Engineer: The target is peptide methionine sulfoxide reductase MsrB from Brucella melitensis biotype 1: MKYQKSAEAIAKLSAEQYRVTQENGTERPGTGEYLYNKEPGIYVDIVSGEPLFASSDKYESHCGWPSFTKPIERANVTELTDMSHGMVRTEVRSAHGDSHLGHVFPDGPVDRGGLRYCINSASLRFVPKDRMEAEGYGDYLDQVEG

The starting antibody Fv, numbered sequentially along each chain, is: VH: QVQLQESGPGLVKPSETLSLTCTVSGFSIRRYLWHWVRQAPGKGLEWLGVIDGKGTTKYNTPFTSRLTISVDTSKNQFSLKLSSVTAADTAVYYCARIYLGVLDHWGQGTLVTVSS VL: EIVLTQSPDFQSVTPKEKVTITCRASQSVEIYLHWYQQKPDQSPKLLIKHVFRLESGIPSRFSGSGSGTDFTLTINSLEAEDAATYYCQQGLSVVVTFGQGTKLEIK

Predicted complex (target, then binder):
Amino acid sequence: MKYQKSAEAIAKLSAEQYRVTQENGTERPGTGEYLYNKEPGIYVDIVSGEPLFASSDKYESHCGWPSFTKPIERANVTELTDMSHGMVRTEVRSAHGDSHLGHVFPDGPVDRGGLRYCINSASLRFVPKDRMEAEGYGDYLDQVEG
Amino acid sequence: QVQLQESGPGLVKPSETLSLTCTVSGFSIRRYLWHWVRQAPGKGLEWLGVIDGKGTTKYNTPFTSRLTISVDTSKNQFSLKLSSVTAADTAVYYCARIYLGVLDHWGQGTLVTVSS
Amino acid sequence: EIVLTQSPDFQSVTPKEKVTITCRASQSVEIYLHWYQQKPDQSPKLLIKHVFRLESGIPSRFSGSGSGTDFTLTINSLEAEDAATYYCQQGLSVVVTFGQGTKLEIK
Repeated sequence: MKYQKSAEAIAKLSAEQYRVTQENGTERPGTGEYLYNKEPGIYVDIVSGEPLFASSDKYESHCGWPSFTKPIERANVTELTDMSHGMVRTEVRSAHGDSHLGHVFPDGPVDRGGLRYCINSASLRFVPKDRMEAEGYGDYLDQVEG
Repeated sequence: QVQLQESGPGLVKPSETLSLTCTVSGFSIRRYLWHWVRQAPGKGLEWLGVIDGKGTTKYNTPFTSRLTISVDTSKNQFSLKLSSVTAADTAVYYCARIYLGVLDHWGQGTLVTVSS
Repeated sequence: EIVLTQSPDFQSVTPKEKVTITCRASQSVEIYLHWYQQKPDQSPKLLIKHVFRLESGIPSRFSGSGSGTDFTLTINSLEAEDAATYYCQQGLSVVVTFGQGTKLEIK
């Protein structure tokens, strides 16, 4: 498999990255590394490296976490909904890294599909556009502005 | 492409148990919430209950004493049992998936008649 | 329980007319209000989700509006195949409720 969960990748996680990706935690609103990032590039799973979101799909939702209108690669994102006490939410996970990413809501921009992927920065690693080819993400360059 | 298909007996005697199964294809049943809805002839839609992939349920209040919804993840199916049926339980029964609050995929429906 | 009340219950309509159906919720359902069309002997067909969003394959003559407790389905220029029963549905939480339905027939 091109992208997978490895013991080496897990060992490199900070305590916060581990808590969020492996223990379904949520970073505090307003604190995430990428909340205000406006650089062109892509966001990949911090565990597997699989591409998850493009900068061109990022927008300001004012919810306190990075927000995206859609994933860059639909096959790399899975969803899970259950009826935990108090709330019904649809969780979003990486398909190959099996990392908790965040949740999806139907209150996103109507003219861009109506969805809001509300994603923890701690689950992501940003790859700037000018590094994408060197890191093996060249196939996604056409999905990035700038 | 999510597809849902109801199956079960179309005729049930009064006082017996109505039993239906919904077979899901295109997605793992573990990942979403699954609903039963019915519609008596000439009447509106009536929600019966919901189940998640862990087997957690919520039933519409009038049915709490008679209704059991269950899930079998190995067969990608969920099921309905309604005990002590009467003629008032004659209806078309639908299974459906809910996603972000909307019932976006429905089975074709199966008519169940309660008659002697 | 959130009660959805549709108006009218029944309407006889002429092709090309603009048709408006309302749905009023007993408490706010936010944007979790959806519309379905049902023709005889068929399962309900999703038309509009989350108040405004037209489902893929649904003609643009259908539109939705509203927020909170008051919602409207509009058919801007009715066609003969639009004769059907229409339901609103709320899905704010795990409990789902439906409006009582609005039947449209062709004059």

Analyst: Every structure and binding verdict here comes from computation rather than experiment.

Engineer: How does light-chain p.Tyr32Leu alter the interaction with the target?

Analyst: The predicted interaction is probably diminished, so the starting design remains the incumbent. The tyrosine rests against target Pro106, which leucine hardly reaches. Aromatic rings make good partners for proline, which may explain the difference.

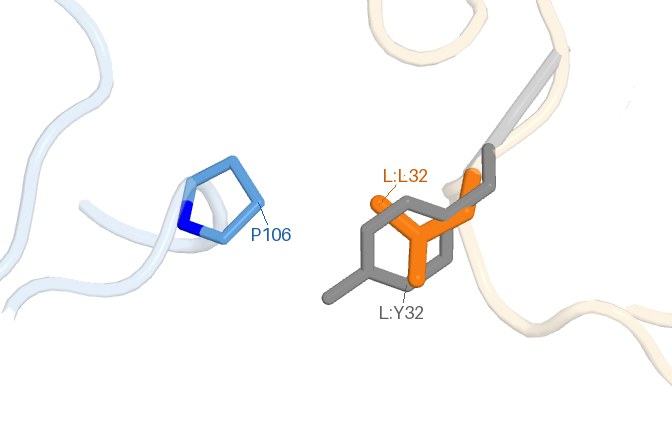
Light-chain p.Tyr32Leu beside target Pro106, with the old side chain gray, the new one orange and the target blue. In every panel, a dashed line is a polar contact in that particular model; the text goes by what most predictions agree on, which may be fewer bonds.

Engineer: Does binding go down after heavy-chain p.Asp52Trp?

Analyst: Yes, predicted binding falls. Aspartate lies against target Asp82 and Met83. Tryptophan keeps only Met83, while heavy-chain Leu33 and Thr56 lose their hold on that methionine, suggesting that the large ring crowds its neighbors.

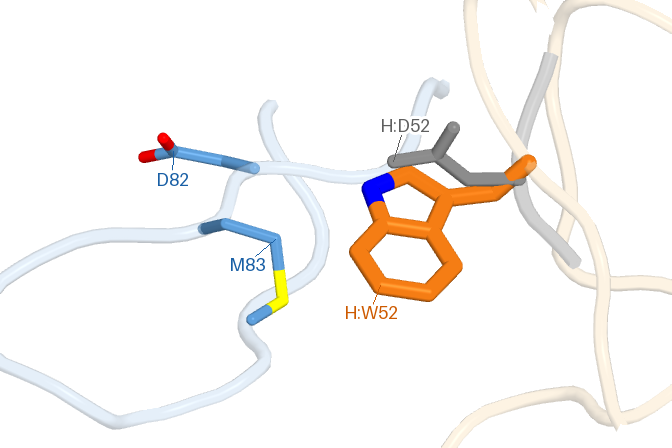
Heavy-chain p.Asp52Trp beside target Asp82 and Met83.

Engineer: What's the verdict on heavy-chain p.Tyr32Lys with light-chain p.Tyr32Leu/p.His50Ile?

Analyst: Unfavorable: far weaker predicted binding, with no reliable placement on the target. Both original light-chain rings lean on target Pro106, whereas heavy-chain Tyr32 only grazes target Glu79 and Thr81. Losing the rings around the proline is a plausible cause, but the swaps cannot be separated.

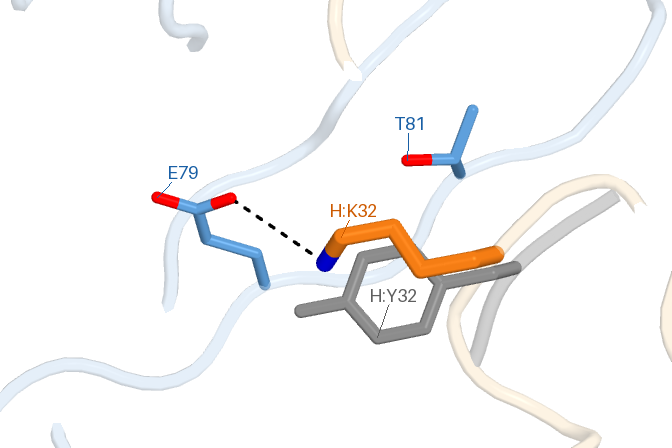
Heavy-chain p.Tyr32Lys beside target Glu79 and Thr81.

Engineer: Would heavy-chain p.Asp52Ser/p.Ile98Leu bind weaker than the incumbent, or stronger?

Analyst: Stronger, by prediction, and both swaps carry forward. Serine gives up the aspartate's contacts with target Asp82 and Met83, while leucine just brushes target Val88, where isoleucine has no steady contact. Removing a negative charge beside Asp82 without adding tryptophan's bulk may help, though neither swap is isolated.

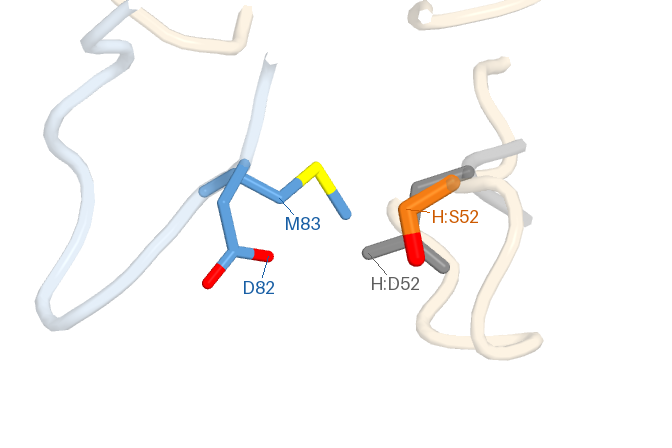
Heavy-chain p.Asp52Ser beside target Asp82 and Met83.

Engineer: How does heavy-chain p.Arg31Phe/p.Leu98Glu with light-chain p.Val94Glu alter the interaction?

Analyst: The modelled interaction is enhanced, and this becomes the incumbent. Phenylalanine keeps the backbone hydrogen bond to target Thr81 and adds packing against target Leu80. Heavy-chain Glu98 still only brushes target Val88, and light-chain Glu94 meets target Met83, Gly86 and Val88 just as valine does. This round cannot apportion the credit.

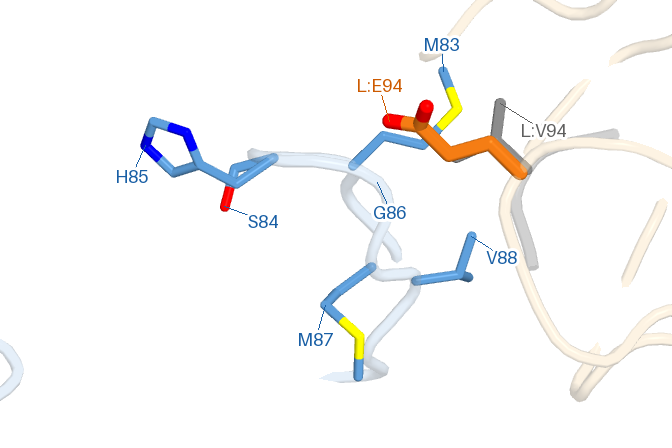
Light-chain p.Val94Glu beside target Met83 through Val88.

Engineer: Does binding drop with heavy-chain p.Leu33His and light-chain p.Tyr32Leu/p.Glu94Thr?

Analyst: Yes, it is predicted to drop sharply, leaving no dependable model of the new contacts. Heavy-chain Leu33 sits among target Thr81, Met83 and Val88, a largely nonpolar patch that may suit histidine poorly. The light-chain swaps also alter partners of target Pro106 and Met83, so the cause may be shared.

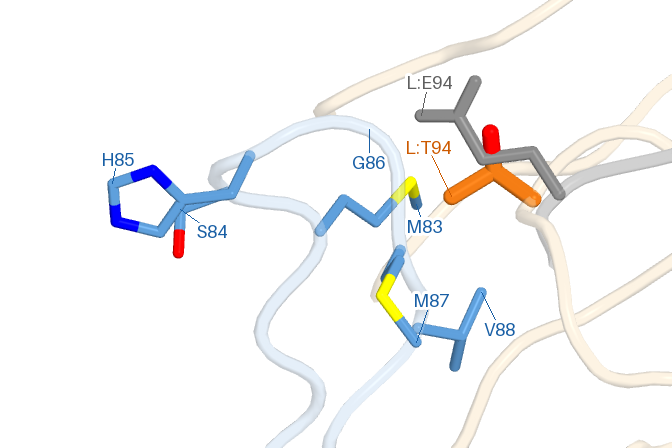
Light-chain p.Glu94Thr beside target Met83 through Val88.

Engineer: What's the verdict on heavy-chain p.Tyr99Arg with light-chain p.Leu92Phe?

Analyst: Indifferent: no real predicted change, so the incumbent stays. Tyrosine packs against target Glu79 and hydrogen-bonds to it. Arginine forms a salt bridge there instead but approaches target Arg74, so attraction and repulsion may cancel. Light-chain position 92 makes no steady contact either way.

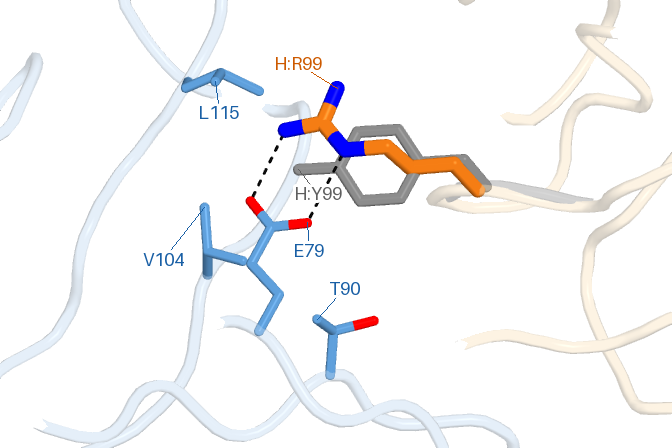
Heavy-chain p.Tyr99Arg beside target Glu79, Thr90, Val104 and Leu115.

Engineer: Would light-chain p.Glu94Thr alone bind weaker or stronger?

Analyst: Weaker, by prediction. Threonine retains glutamate's contacts with target Met83, Gly86 and Val88, but the salt bridge from heavy-chain Lys54 to target Asp82 disappears. The effect may therefore be indirect.

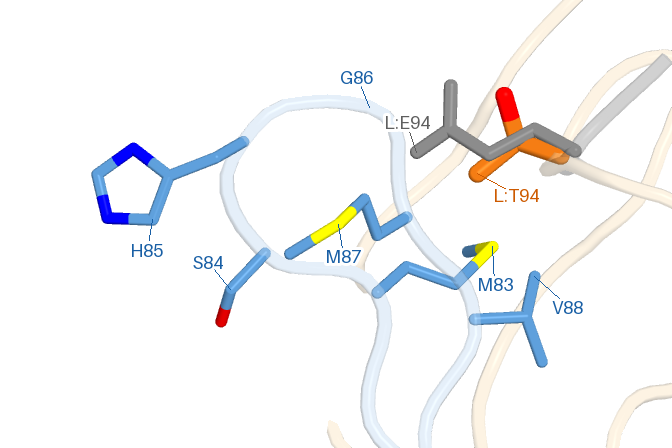
Light-chain p.Glu94Thr beside target Met83 through Val88.

Engineer: How does light-chain p.Glu94Leu alter the interaction?

Analyst: The computed interaction is diminished. Leucine touches the same target residues, yet that salt bridge goes again, heavy-chain Val50 leaves target Met83, and heavy-chain Leu100 leaves target Val104. A greasier side chain is not automatically a better neighbor for methionine and valine.

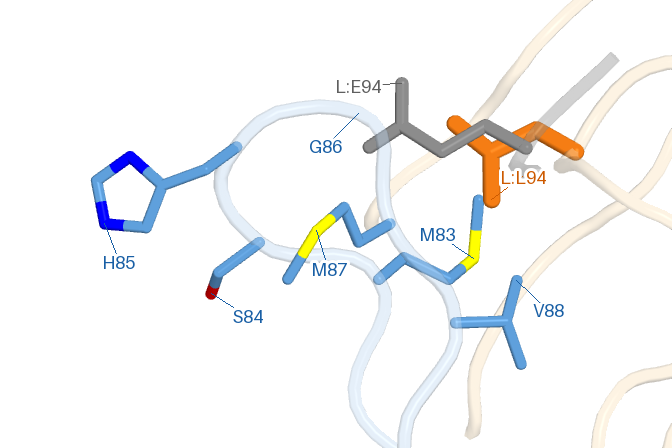
Light-chain p.Glu94Leu beside target Met83 through Val88.

Engineer: Does binding go down after heavy-chain p.Ser52Tyr/p.Tyr99Arg?

Analyst: Yes, predicted binding falls steeply, and no trustworthy complex emerges. Serine only skims target Asp82 and Met83, while Tyr99 bonds to target Glu79. Since the arginine is tolerated in an earlier pairing, suspicion falls on bulk at position 52, echoing tryptophan, though the combination could matter.

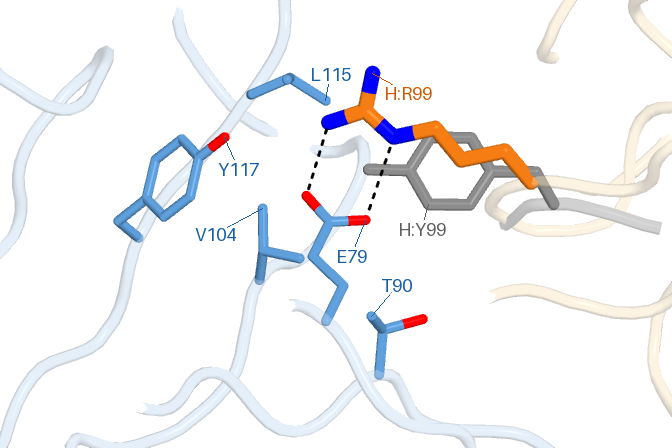
Heavy-chain p.Tyr99Arg beside target Glu79, Thr90, Val104, Leu115 and Tyr117.

Engineer: What's the verdict on heavy-chain p.Phe31Arg?

Analyst: Indifferent: expected binding is about level, and phenylalanine stays. Arginine trades packing against target Leu80 for Thr78 and keeps the backbone bond to target Thr81. This reversal suggests that phenylalanine is not the main source of the earlier joint gain.

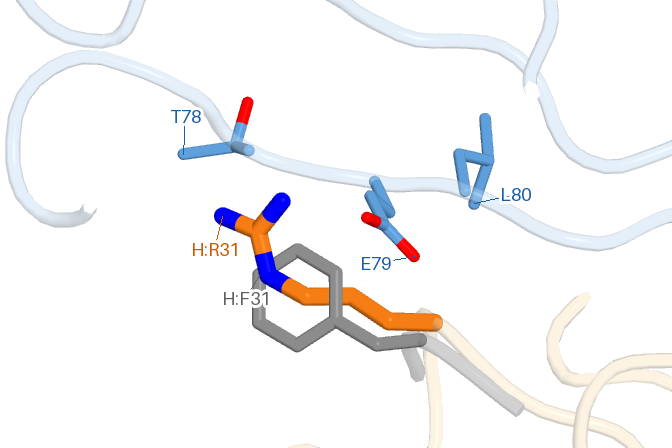
Heavy-chain p.Phe31Arg beside target Thr78, Glu79 and Leu80.

Engineer: Would heavy-chain p.Phe31Lys with light-chain p.His50Val bind weaker or stronger?

Analyst: Slightly weaker, as modelled. Lysine keeps backbone bonding to target Thr81 but loses Leu80. Valine scarcely reaches target Pro106, where histidine rests, and light-chain Ile31 also loses that proline. New hydrogen bonds elsewhere may partly offset the thinner packing.

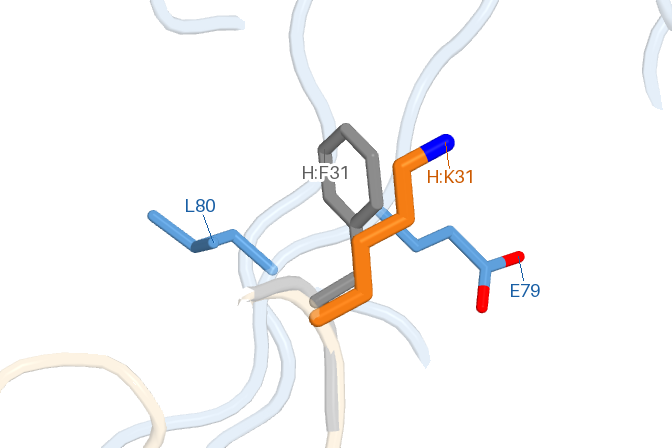
Heavy-chain p.Phe31Lys beside target Glu79 and Leu80.

Engineer: How does light-chain p.Arg53Tyr alter the interaction?

Analyst: It leaves the predicted interaction essentially unaltered and is not kept. Arginine touches target Gly114, while tyrosine also covers target Val110 and Gly113 and bonds to the Val110 backbone. Meanwhile light-chain Glu94 loses target Val88. Wider coverage of this loop brings no evident net benefit.

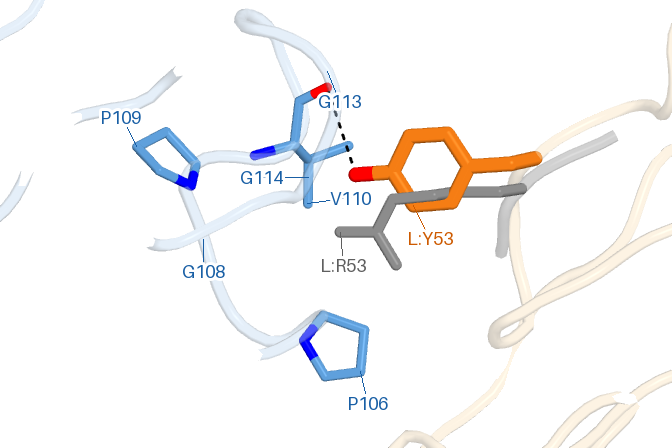
Light-chain p.Arg53Tyr beside target Val110, Gly113 and Gly114.

Engineer: Does binding drop with light-chain p.Arg53Lys/p.Glu94Ile?

Analyst: Yes, computed binding drops. Lysine stays against target Gly114 and adds hydrogen bonds to its backbone and that of Pro106, while isoleucine adds target Met87 to glutamate's contacts. These gains don't explain the decline, although it matches the other replacements of Glu94 so far.

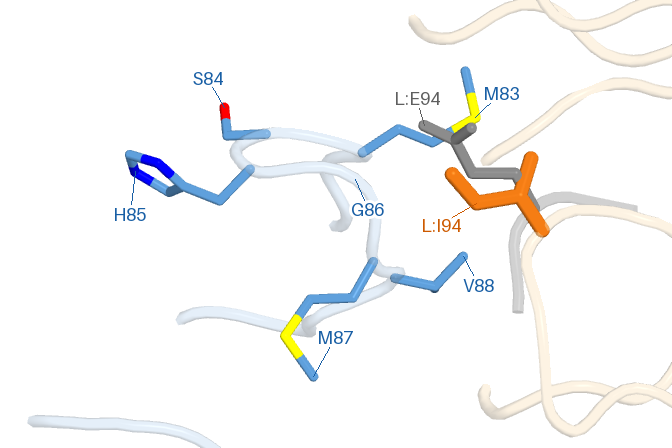
Light-chain p.Glu94Ile beside target Met83 through Val88.

Engineer: What's the verdict on heavy-chain p.Phe31Asn with light-chain p.Arg53Met/p.Glu94Phe?

Analyst: Unfavorable: weaker predicted binding. Asparagine preserves the contacts with target Leu80 and Thr81, methionine adds target Val110 and Gly113, and the new phenylalanine adds target Met87. However, heavy-chain Lys54 loses its salt bridge and heavy-chain Val50 loses target Met83. Replacing Glu94 is again a suspect, but not an isolated one.

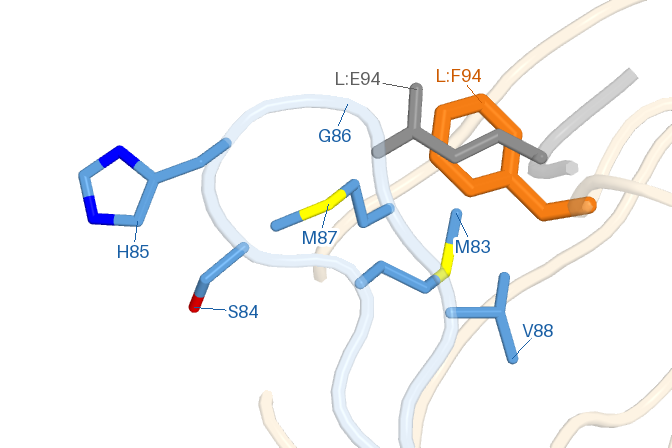
Light-chain p.Glu94Phe beside target Met83 through Val88.

Engineer: Would heavy-chain p.Phe31Asn/p.Lys54His with light-chain p.Arg53Asn bind weaker or stronger?

Analyst: Probably neither; the predictions are roughly equal and the incumbent stays. Heavy-chain Asn31 holds target Leu80 and Thr81, while light-chain Asn53 only grazes target Val110 and Gly114. Histidine gives up the salt bridge and hardly meets target Asp82, which argues that the bridge is not essential.

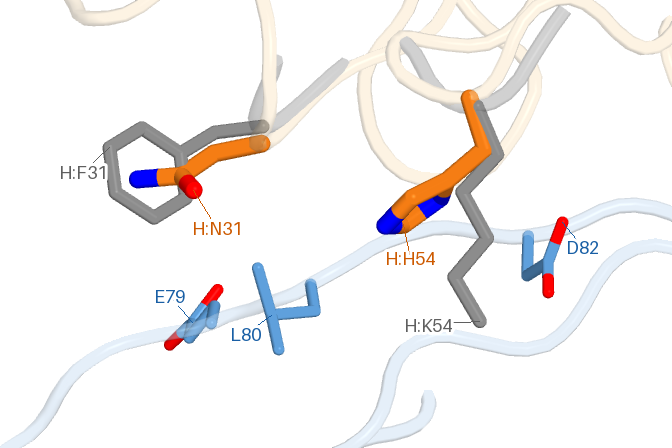
Heavy-chain p.Phe31Asn/p.Lys54His beside target Glu79, Leu80 and Asp82.

Engineer: How does light-chain p.Glu94Val alter the interaction?

Analyst: The predicted interaction is diminished. This restores the starting residue alone, so it isolates a benefit from glutamate. Valine still meets target Met83, Gly86 and Val88, but heavy-chain Lys54 loses its bridge and heavy-chain Leu100 loses target Pro106. The direct contacts don't explain the preference.

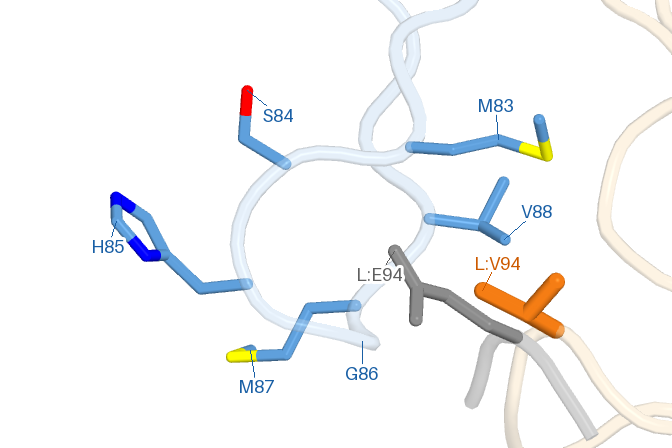
Light-chain p.Glu94Val beside target Met83 through Val88.

Engineer: Does binding go down after light-chain p.Ile31Val/p.Glu94Val?

Analyst: No, it is predicted to stay level, and neither swap is kept. Val31 retains isoleucine's contacts with target Pro106 and Asp107, Val94 adds target Met87, and heavy-chain Leu100 gains target Thr90. The smaller residue at 31 seems to offset the loss of glutamate, perhaps by letting the interface settle differently, even without the salt bridge.

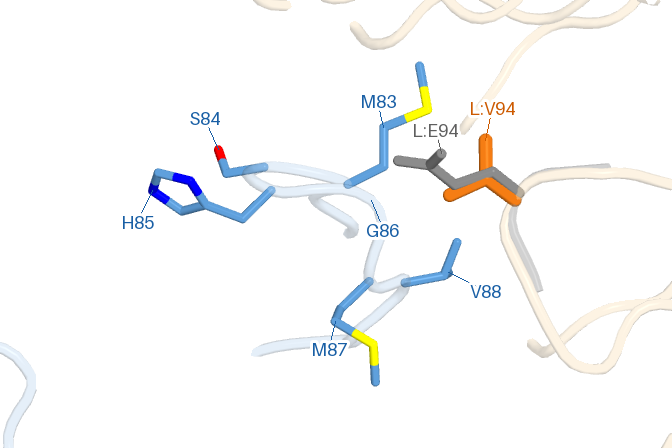
Light-chain p.Glu94Val beside target Met83 through Val88.

Engineer: What's the verdict on heavy-chain p.Phe31Leu?

Analyst: Favorable: stronger predicted binding, making this the incumbent. Leucine keeps both the packing against target Leu80 and the backbone bond to target Thr81, while light-chain Arg53 gains target Gly113. A smaller nonpolar side chain may fit this strand more comfortably, though the contacts say little about why.

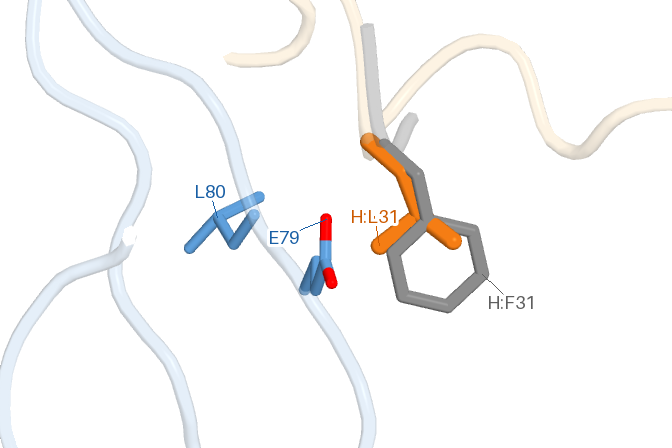
Heavy-chain p.Phe31Leu beside target Glu79 and Leu80.

Engineer: Which design is best overall?

Analyst: The one carrying heavy-chain p.Arg31Leu/p.Asp52Ser/p.Ile98Glu and light-chain p.Val94Glu. It is predicted to bind far better than the start, with a confidently modelled interface: VH: QVQLQESGPGLVKPSETLSLTCTVSGFSIRLYLWHWVRQAPGKGLEWLGVISGKGTTKYNTPFTSRLTISVDTSKNQFSLKLSSVTAADTAVYYCAREYLGVLDHWGQGTLVTVSS VL: EIVLTQSPDFQSVTPKEKVTITCRASQSVEIYLHWYQQKPDQSPKLLIKHVFRLESGIPSRFSGSGSGTDFTLTINSLEAEDAATYYCQQGLSEVVTFGQGTKLEIK

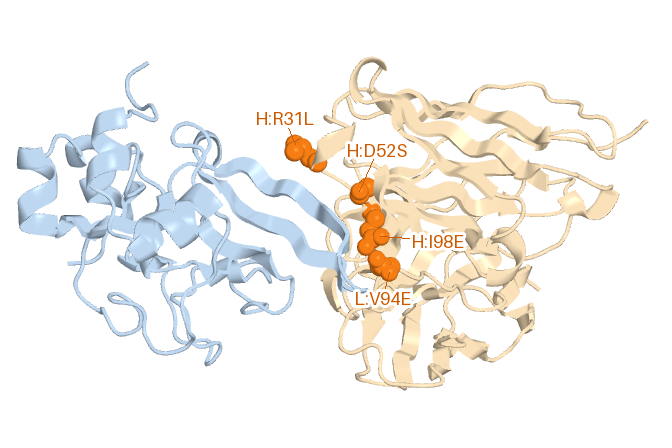
The whole final complex, with the target pale blue, the binder pale orange and side chains that differ from the start as orange spheres.

Engineer: What does this target want from a binder?

Analyst: Along the target strand from Glu79 to Met83, the predictions favor a heavy chain with leucine at 31, packed against target Leu80 and backbone-bonded to Thr81, and a small neutral residue at 52, where serine ends up hydrogen-bonded to target Asp82. Heavy-chain Leu33, Val50 and Thr56 surround target Met83, and heavy-chain Tyr99 engages target Glu79. The contribution of heavy-chain Glu98 is never isolated.

On the light chain, they favor the rings of Tyr32 and His50 against target Pro106, and glutamate at 94 beside target Met83 and Gly86. Light-chain 53 and heavy-chain 54 appear more tolerant. The predictions disfavor large aromatics at heavy-chain 52, aliphatic replacements for the rings around the proline, and threonine or nonpolar residues at light-chain 94, except for valine paired with light-chain Val31.